The target is a bacterial transposon-transfer assisting protein.

Target sequence: MSRFTVEETNLMCIYNVGSRTDLLSELSAMQKHLQSDETELLDLTKSVIDKLTDMNDTEFESISDELIGDFELIE

Starting nanobody, numbered sequentially along its chain: QLQLVESGGGLVQAGGSMRLSCAASGFISHYLMGWHRQAPGKQRELVAKILVGVTDYDDSVKGRFTISRDNTKNTVYLQMNSLKVEDTAVYYCAARSVLYASGEIYWGQGTQVTVSS

Folding the sequences together gives this model.
């Protein structure tokens, strides 16, 4: 079962580079560029980072097929 | 519904520069914005993307192209320098919301870029 909301899944699709640890690295780098007034995106990004941190690589592989390219339709 | 209109394309000699603009009909601050291109007989390919000041580029354009955005004008730009004949394509602006999961990617109609040798 997905522990991610649709919005969280969308963010992961945008930054997906193949592995859980690489995705965490991309999101952490992006987070450093967020301004303090971008509260919704800050909250969304933190939530995804926390959930990815709390899962193992096997759990991530179970959802990785759902993470398609950043400008591709989710089917 | 977000509408995107590209402009700035045309004919340019190899080694030259060109700047494309993409005007959006609404706020783009929470959108992944990107430029794609499609050469004749080829598949559309991502060239550059920008989100919250973070940028990424296809390897073939790194160091030559720069994507930027002006949220107050709801406009995204692609500065293309050191243009090569292989950069000839129709360039499309695209947008996908990062905050609100919609099943839709918004595309512009495209602007032609032709690089002559």

All structures and binding outcomes here are computed, not measured.

## Trial 1: V52Y

Could you tell me whether V52Y makes this nanobody a weaker or stronger binder?

Weaker, by prediction, so the starting design remains the running best. In the binder's CDR2 loop, Val52 rests against target His33 and Leu34. The tyrosine variant cannot be placed reliably, so its contacts offer no explanation.

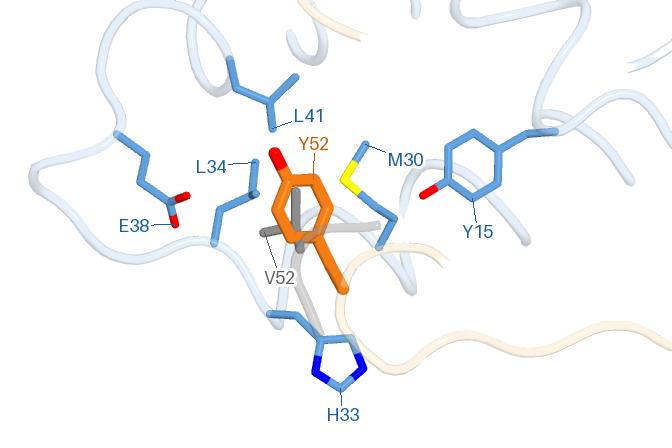
V52Y near target Met30, His33 and Leu34, with the old side chain gray, the new one orange and target residues blue. Here and below, any dashes link polar atoms that lie close in one sampled model; the text follows the consensus of the predictions, so the two can differ.

## Trial 2: I105L

What would you expect if I105L were applied to the binder?

Expect roughly unchanged binding, so Ile105 stays. This CDR3 residue touches target Phe71 and Leu73; with leucine, the binder shifts and the side chain meets target Leu73, Ile74 and Glu75. The two similar hydrophobic residues seem to find comparable arrangements along this loop.

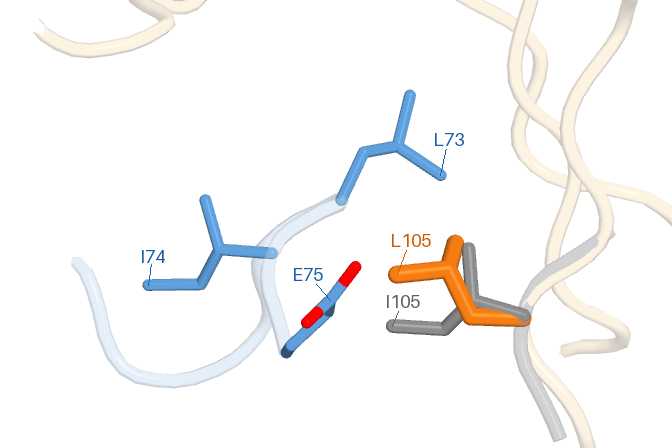
I105L near target Leu73, Ile74 and Glu75, with the old binder laid onto the new pose.

## Trial 3: H30S and L51F

Are H30S and L51F together beneficial, detrimental or neutral?

Highly beneficial to predicted binding, and both enter the running best. In CDR2, Phe51 keeps leucine's contacts with target Ile14 and Tyr15 and adds Leu41, plausibly because its ring covers more of this hydrophobic patch. In CDR1, His30 has no steady partner, and serine only grazes target Leu41. This trial alone cannot divide the credit.

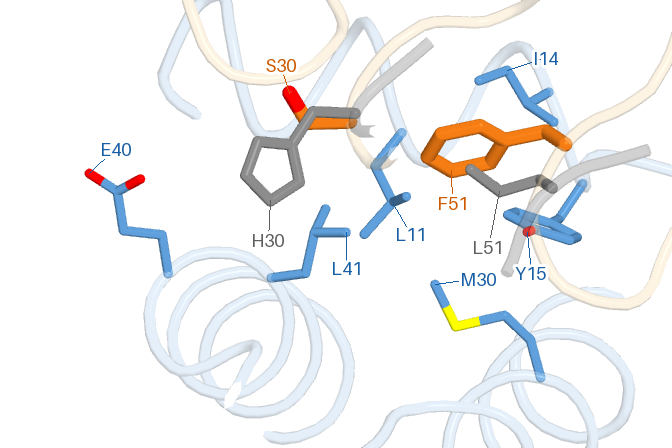
L51F and H30S with target Ile14, Tyr15, Glu40 and Leu41.

## Trial 4: M33F

Is the M33F variant an improvement over the running best?

Yes, a predicted improvement, and it is carried forward. In CDR1, methionine brushes target Phe71, whereas phenylalanine brushes Leu73. The benefit may be indirect: binder Ser29 gains a hydrogen bond to target Glu38, and binder His36 trades contact with target Phe71 for a hydrogen bond to the Leu73 backbone.

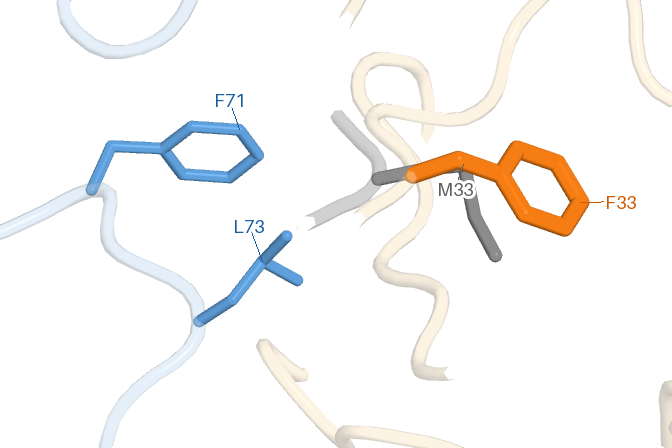
M33F beside target Phe71 and Leu73.

## Trial 5: V52Q

Would you say V52Q weakens or strengthens binding?

It greatly weakens predicted binding. Binder Val52 nestles against target Met30, His33 and Leu34 while its backbone hydrogen-bonds to Tyr15. Glutamine loses that bond and the His33 contact, suggesting that a longer, polar side chain suits this largely nonpolar spot poorly.

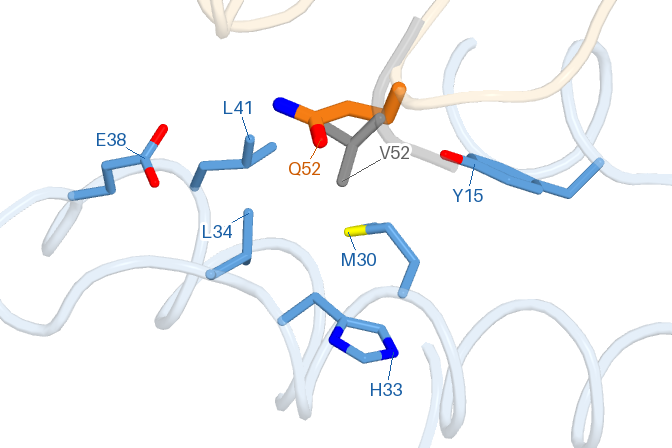
V52Q among target Tyr15, Met30, His33 and Leu34.

## Trial 6: F51M

What should we expect from F51M?

Expect weaker binding. Methionine at this CDR2 position still meets target Ile14 and Tyr15 but loses Leu41. Though hydrophobic, its flexible chain probably spans the patch less well than a broad, rigid ring.

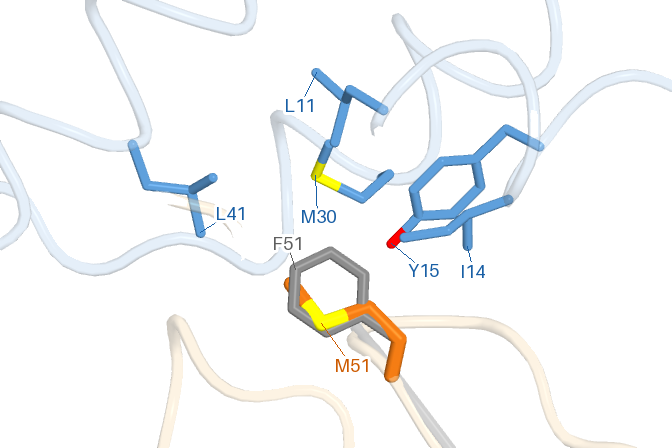
F51M facing target Ile14, Tyr15 and Leu41.

## Trial 7: V98K

Which word fits V98K: beneficial, detrimental or neutral?

Detrimental, by a large predicted margin. In CDR3, Val98 sits against target Leu11, Ile14 and Phe71, a hydrophobic cluster likely to disfavor a charge. Lysine instead meets target Val6 in a shifted pose, and binder Val52 loses its hold on target Tyr15, His33 and Leu34.

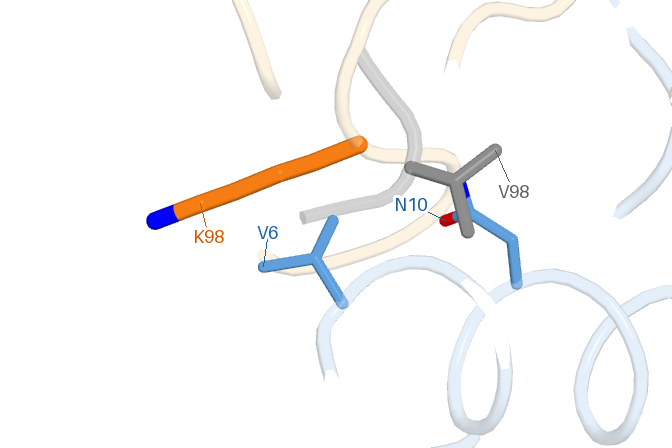
V98K near target Val6 and Asn10, with the old binder laid onto the new pose.

## Trial 8: F51L

Does F51L improve on the running best?

No, it is a large step backward in predicted binding. Returning this CDR2 residue to leucine preserves contact with target Ile14 and Tyr15 but gives up Leu41, as methionine does. Because binder Ser30 remains, this trial isolates the value of Phe51.

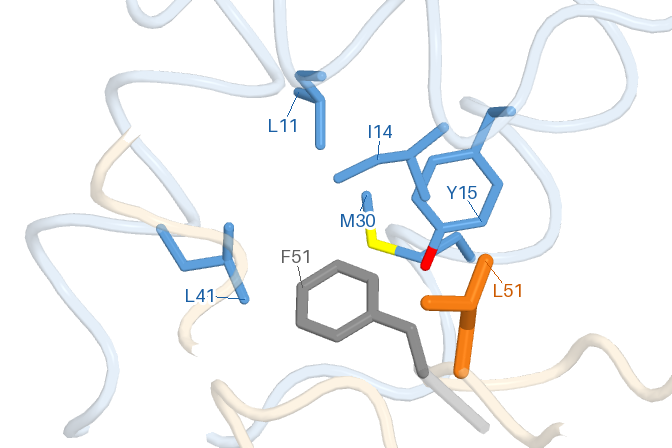
F51L facing target Ile14, Tyr15 and Leu41.

## Trial 9: V54L and R96G

Do V54L and R96G make a weaker or a stronger binder?

A weaker one, as modelled. Either residue at CDR2 position 54 touches target Tyr15. In CDR3, Arg96 lies against target Phe71 and hydrogen-bonds to the Glu72 backbone, while glycine only skims Phe71. Losing arginine is the likelier cause, though neither mutation is tried alone.

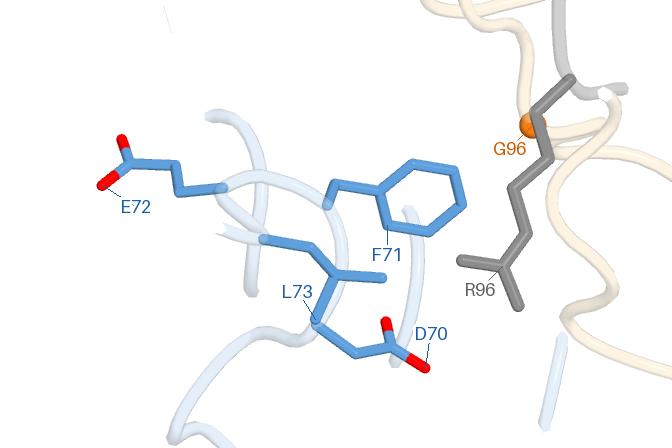
R96G beside target Asp70, Phe71, Glu72 and Leu73.

## Trial 10: V98F

What would you expect if the binder carried V98F?

Expect much weaker binding. Phenylalanine in CDR3 retains valine's contacts with target Leu11, Ile14 and Phe71 and adds Asn10, but neighboring binder Leu99 loses target Leu41. The ring may be too bulky to fit without disturbing the loop.

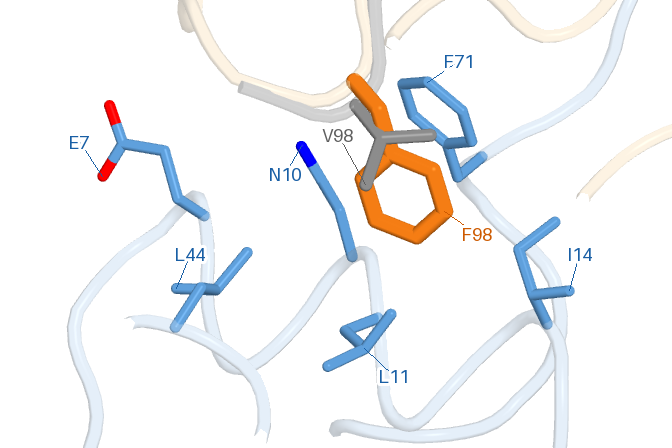
V98F among target Asn10, Leu11, Ile14 and Phe71.

## Trial 11: L32A

Would you call L32A beneficial, detrimental or neutral?

Detrimental, in the prediction. In CDR1, Leu32 touches both Phe71 and Leu73 of the target. Alanine reaches only Phe71, so it is probably too short to bridge these hydrophobic side chains.

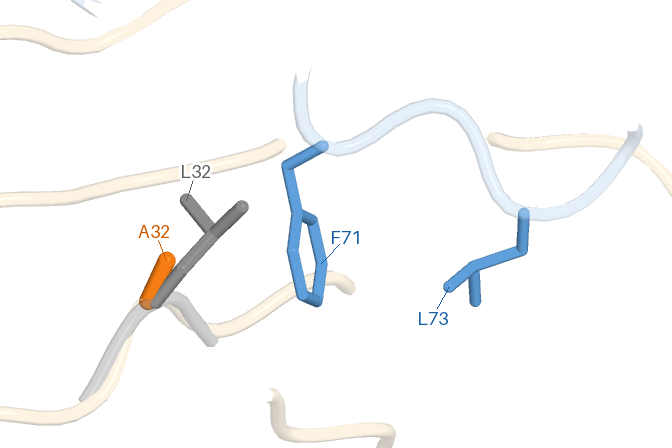
L32A beside target Phe71 and Leu73.

## Trial 12: F33L

Is F33L an advance on the running best?

No, predicted binding falls sharply. This CDR1 position swaps a light touch on target Leu73 for one on Phe71, and the binder shifts, losing the hydrogen bonds made by its Ser29 and His36. Since methionine also lacks those bonds, the ring may support the arrangement that allows them.

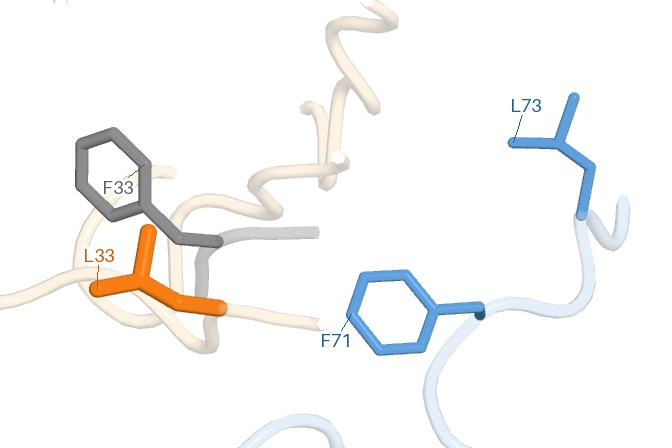
F33L beside target Phe71 and Leu73.

## Trial 13: G53L and L99W

Can you tell me whether G53L with L99W weakens or strengthens binding?

The pair weakens predicted binding. In CDR2, Leu53 meets target His33 more fully than glycine does. In CDR3, Trp99 keeps leucine's contacts with target Glu40 and Leu41 and adds Glu7 and Leu44. However, binder Val52 loses its hydrogen bond to target Tyr15, and binder Val98 loses target Phe71. Added bulk at either site may unsettle its neighbor.

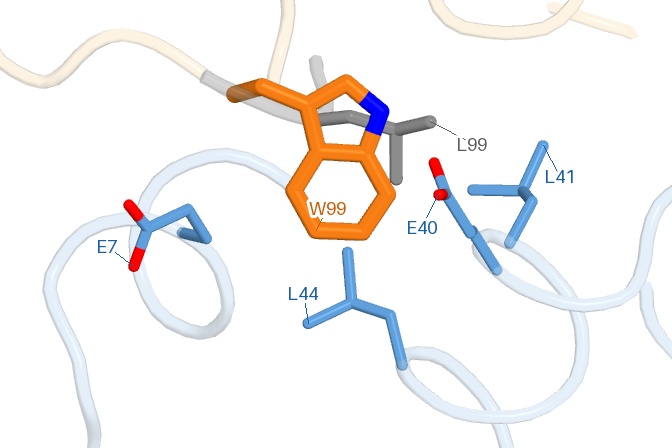
L99W with target Glu7, Glu40, Leu41 and Leu44.

## Trial 14: V52Y and I105R

What would you expect from combining V52Y and I105R?

Expect far weaker binding. In CDR2, Tyr52 keeps valine's partners, adds target Leu41 and hydrogen-bonds to Glu38. In CDR3, Arg105 still touches target Leu73, adding a hydrogen bond to its backbone and contact with Glu75. These richer contacts do not explain the drop, although V52Y also fares poorly in the starting design.

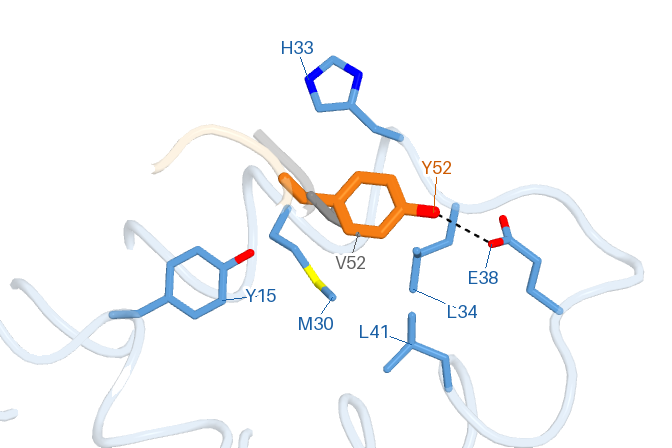
V52Y among target Tyr15, His33, Glu38 and Leu41.

## Trial 15: V98R

Is V98R beneficial, detrimental or neutral?

Severely detrimental to predicted binding. Arginine replaces the CDR3 valine that lies against target Leu11, Ile14 and Phe71, and no dependable pose emerges. Taken with lysine and phenylalanine, this suggests a preference for a small, nonpolar side chain.

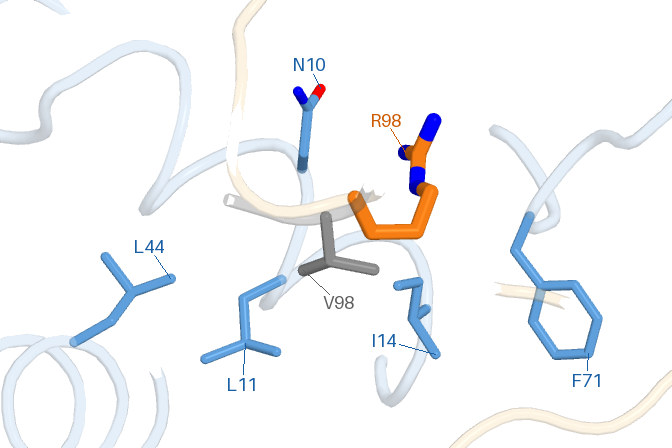
V98R with target Leu11, Ile14 and Phe71.

## Trial 16: V52R and S97M

Do V52R and S97M together improve on the running best?

No, they are a large predicted setback. In CDR2, Val52 engages target Tyr15, Met30, His33 and Leu34, while CDR3 Ser97 only grazes target Phe71. The variant's placement is too uncertain to describe new contacts, and the two effects cannot be separated.

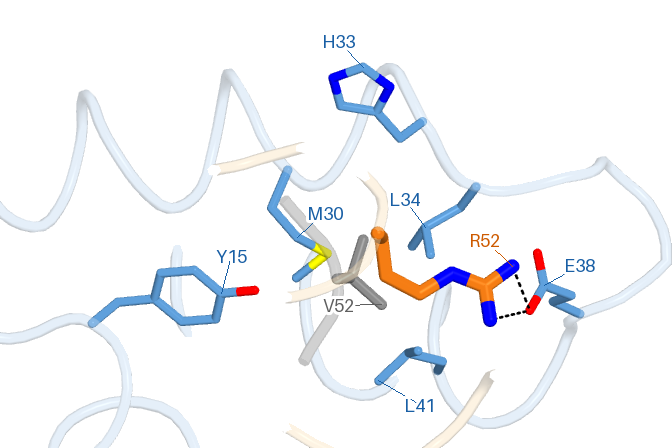
V52R with target Tyr15, Met30, His33 and Leu34.

## Trial 17: F51R and I105V

Is the binder weaker or stronger with F51R and I105V?

Much weaker, as computed. In a shifted pose, CDR2 Arg51 keeps target Ile14 but leaves Tyr15 and Leu41, hydrogen-bonding to the Cys13 backbone instead. CDR3 position 105 moves from target Leu73 to Ile74. Putting a charge on the hydrophobic patch plausibly hurts, though I105V may contribute.

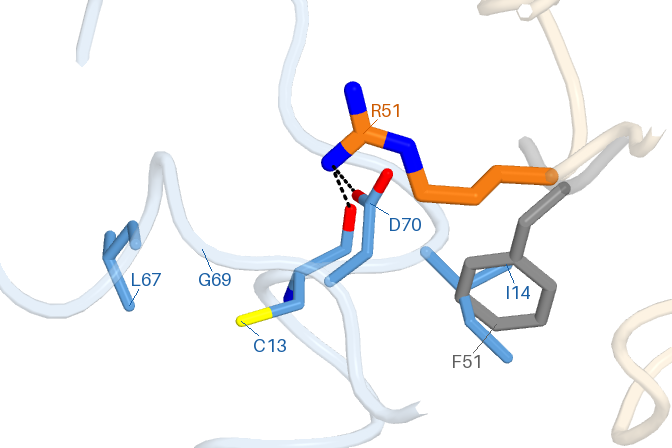
F51R near target Cys13 and Ile14, with the old binder laid onto the new pose.

## Trial 18: Y100S

What would you expect if Y100S were applied?

Expect stronger binding, so the mutation joins the running best. In CDR3, Tyr100 only brushes target Glu7 and Glu40. With serine, the backbones of binder Ser100 and Val98 both hydrogen-bond to target Asn10, and binder Leu99 reaches target Leu44. Removing a little-used ring may let the loop settle closer.

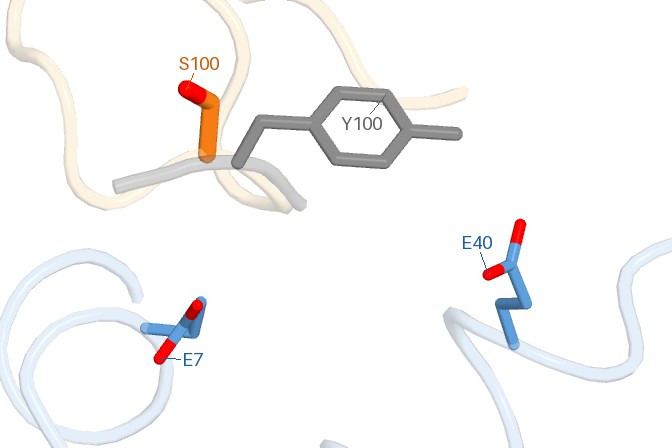
Y100S near target Glu7 and Glu40.

## The overall best

Which design comes out ahead?

The one carrying H30S, M33F, L51F and Y100S. It is predicted to bind far better than the start, with moderate confidence in its modelled interface.

Its sequence: QLQLVESGGGLVQAGGSMRLSCAASGFISSYLFGWHRQAPGKQRELVAKIFVGVTDYDDSVKGRFTISRDNTKNTVYLQMNSLKVEDTAVYYCAARSVLSASGEIYWGQGTQVTVSS

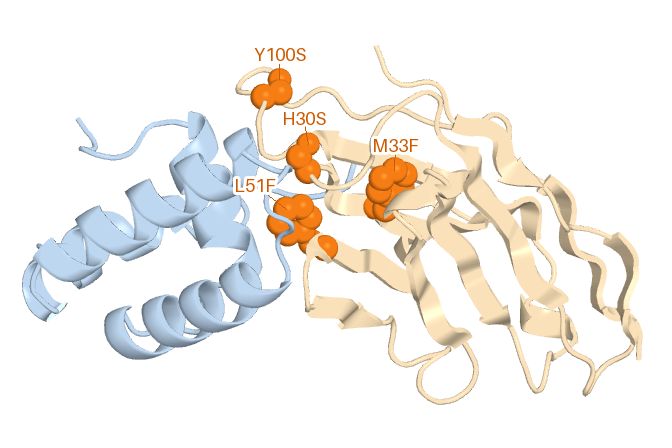
The whole final complex, with the target pale blue, the binder pale orange and side chains that differ from the start as orange spheres.

## What the target wants

What do the predictions favor in a binder?

Against the target's helices, they favor hydrophobic side chains sized to each site: aromatic Phe51 across target Ile14, Tyr15 and Leu41, compact Val52 against target Met30, His33 and Leu34, and compact Val98 by target Leu11. Binder Leu99 covers target Glu40, Leu41 and Leu44, while a small Ser100 appears to help the CDR3 backbone reach target Asn10.

Along the target's Phe71 to Leu73 loop, they favor binder Leu32 as a hydrophobic bridge, probably Arg96 for its hydrogen bond, and isoleucine or leucine at 105. An aromatic ring at binder position 33 seems to support hydrogen bonding by Ser29 and the framework's His36.

The predictions argue against giving up the rings at binder positions 33 and 51, shortening Leu32, or putting bulky, polar or charged residues at 52 and 98. Extra contacts alone are a poor guide, especially when neighboring residues lose theirs.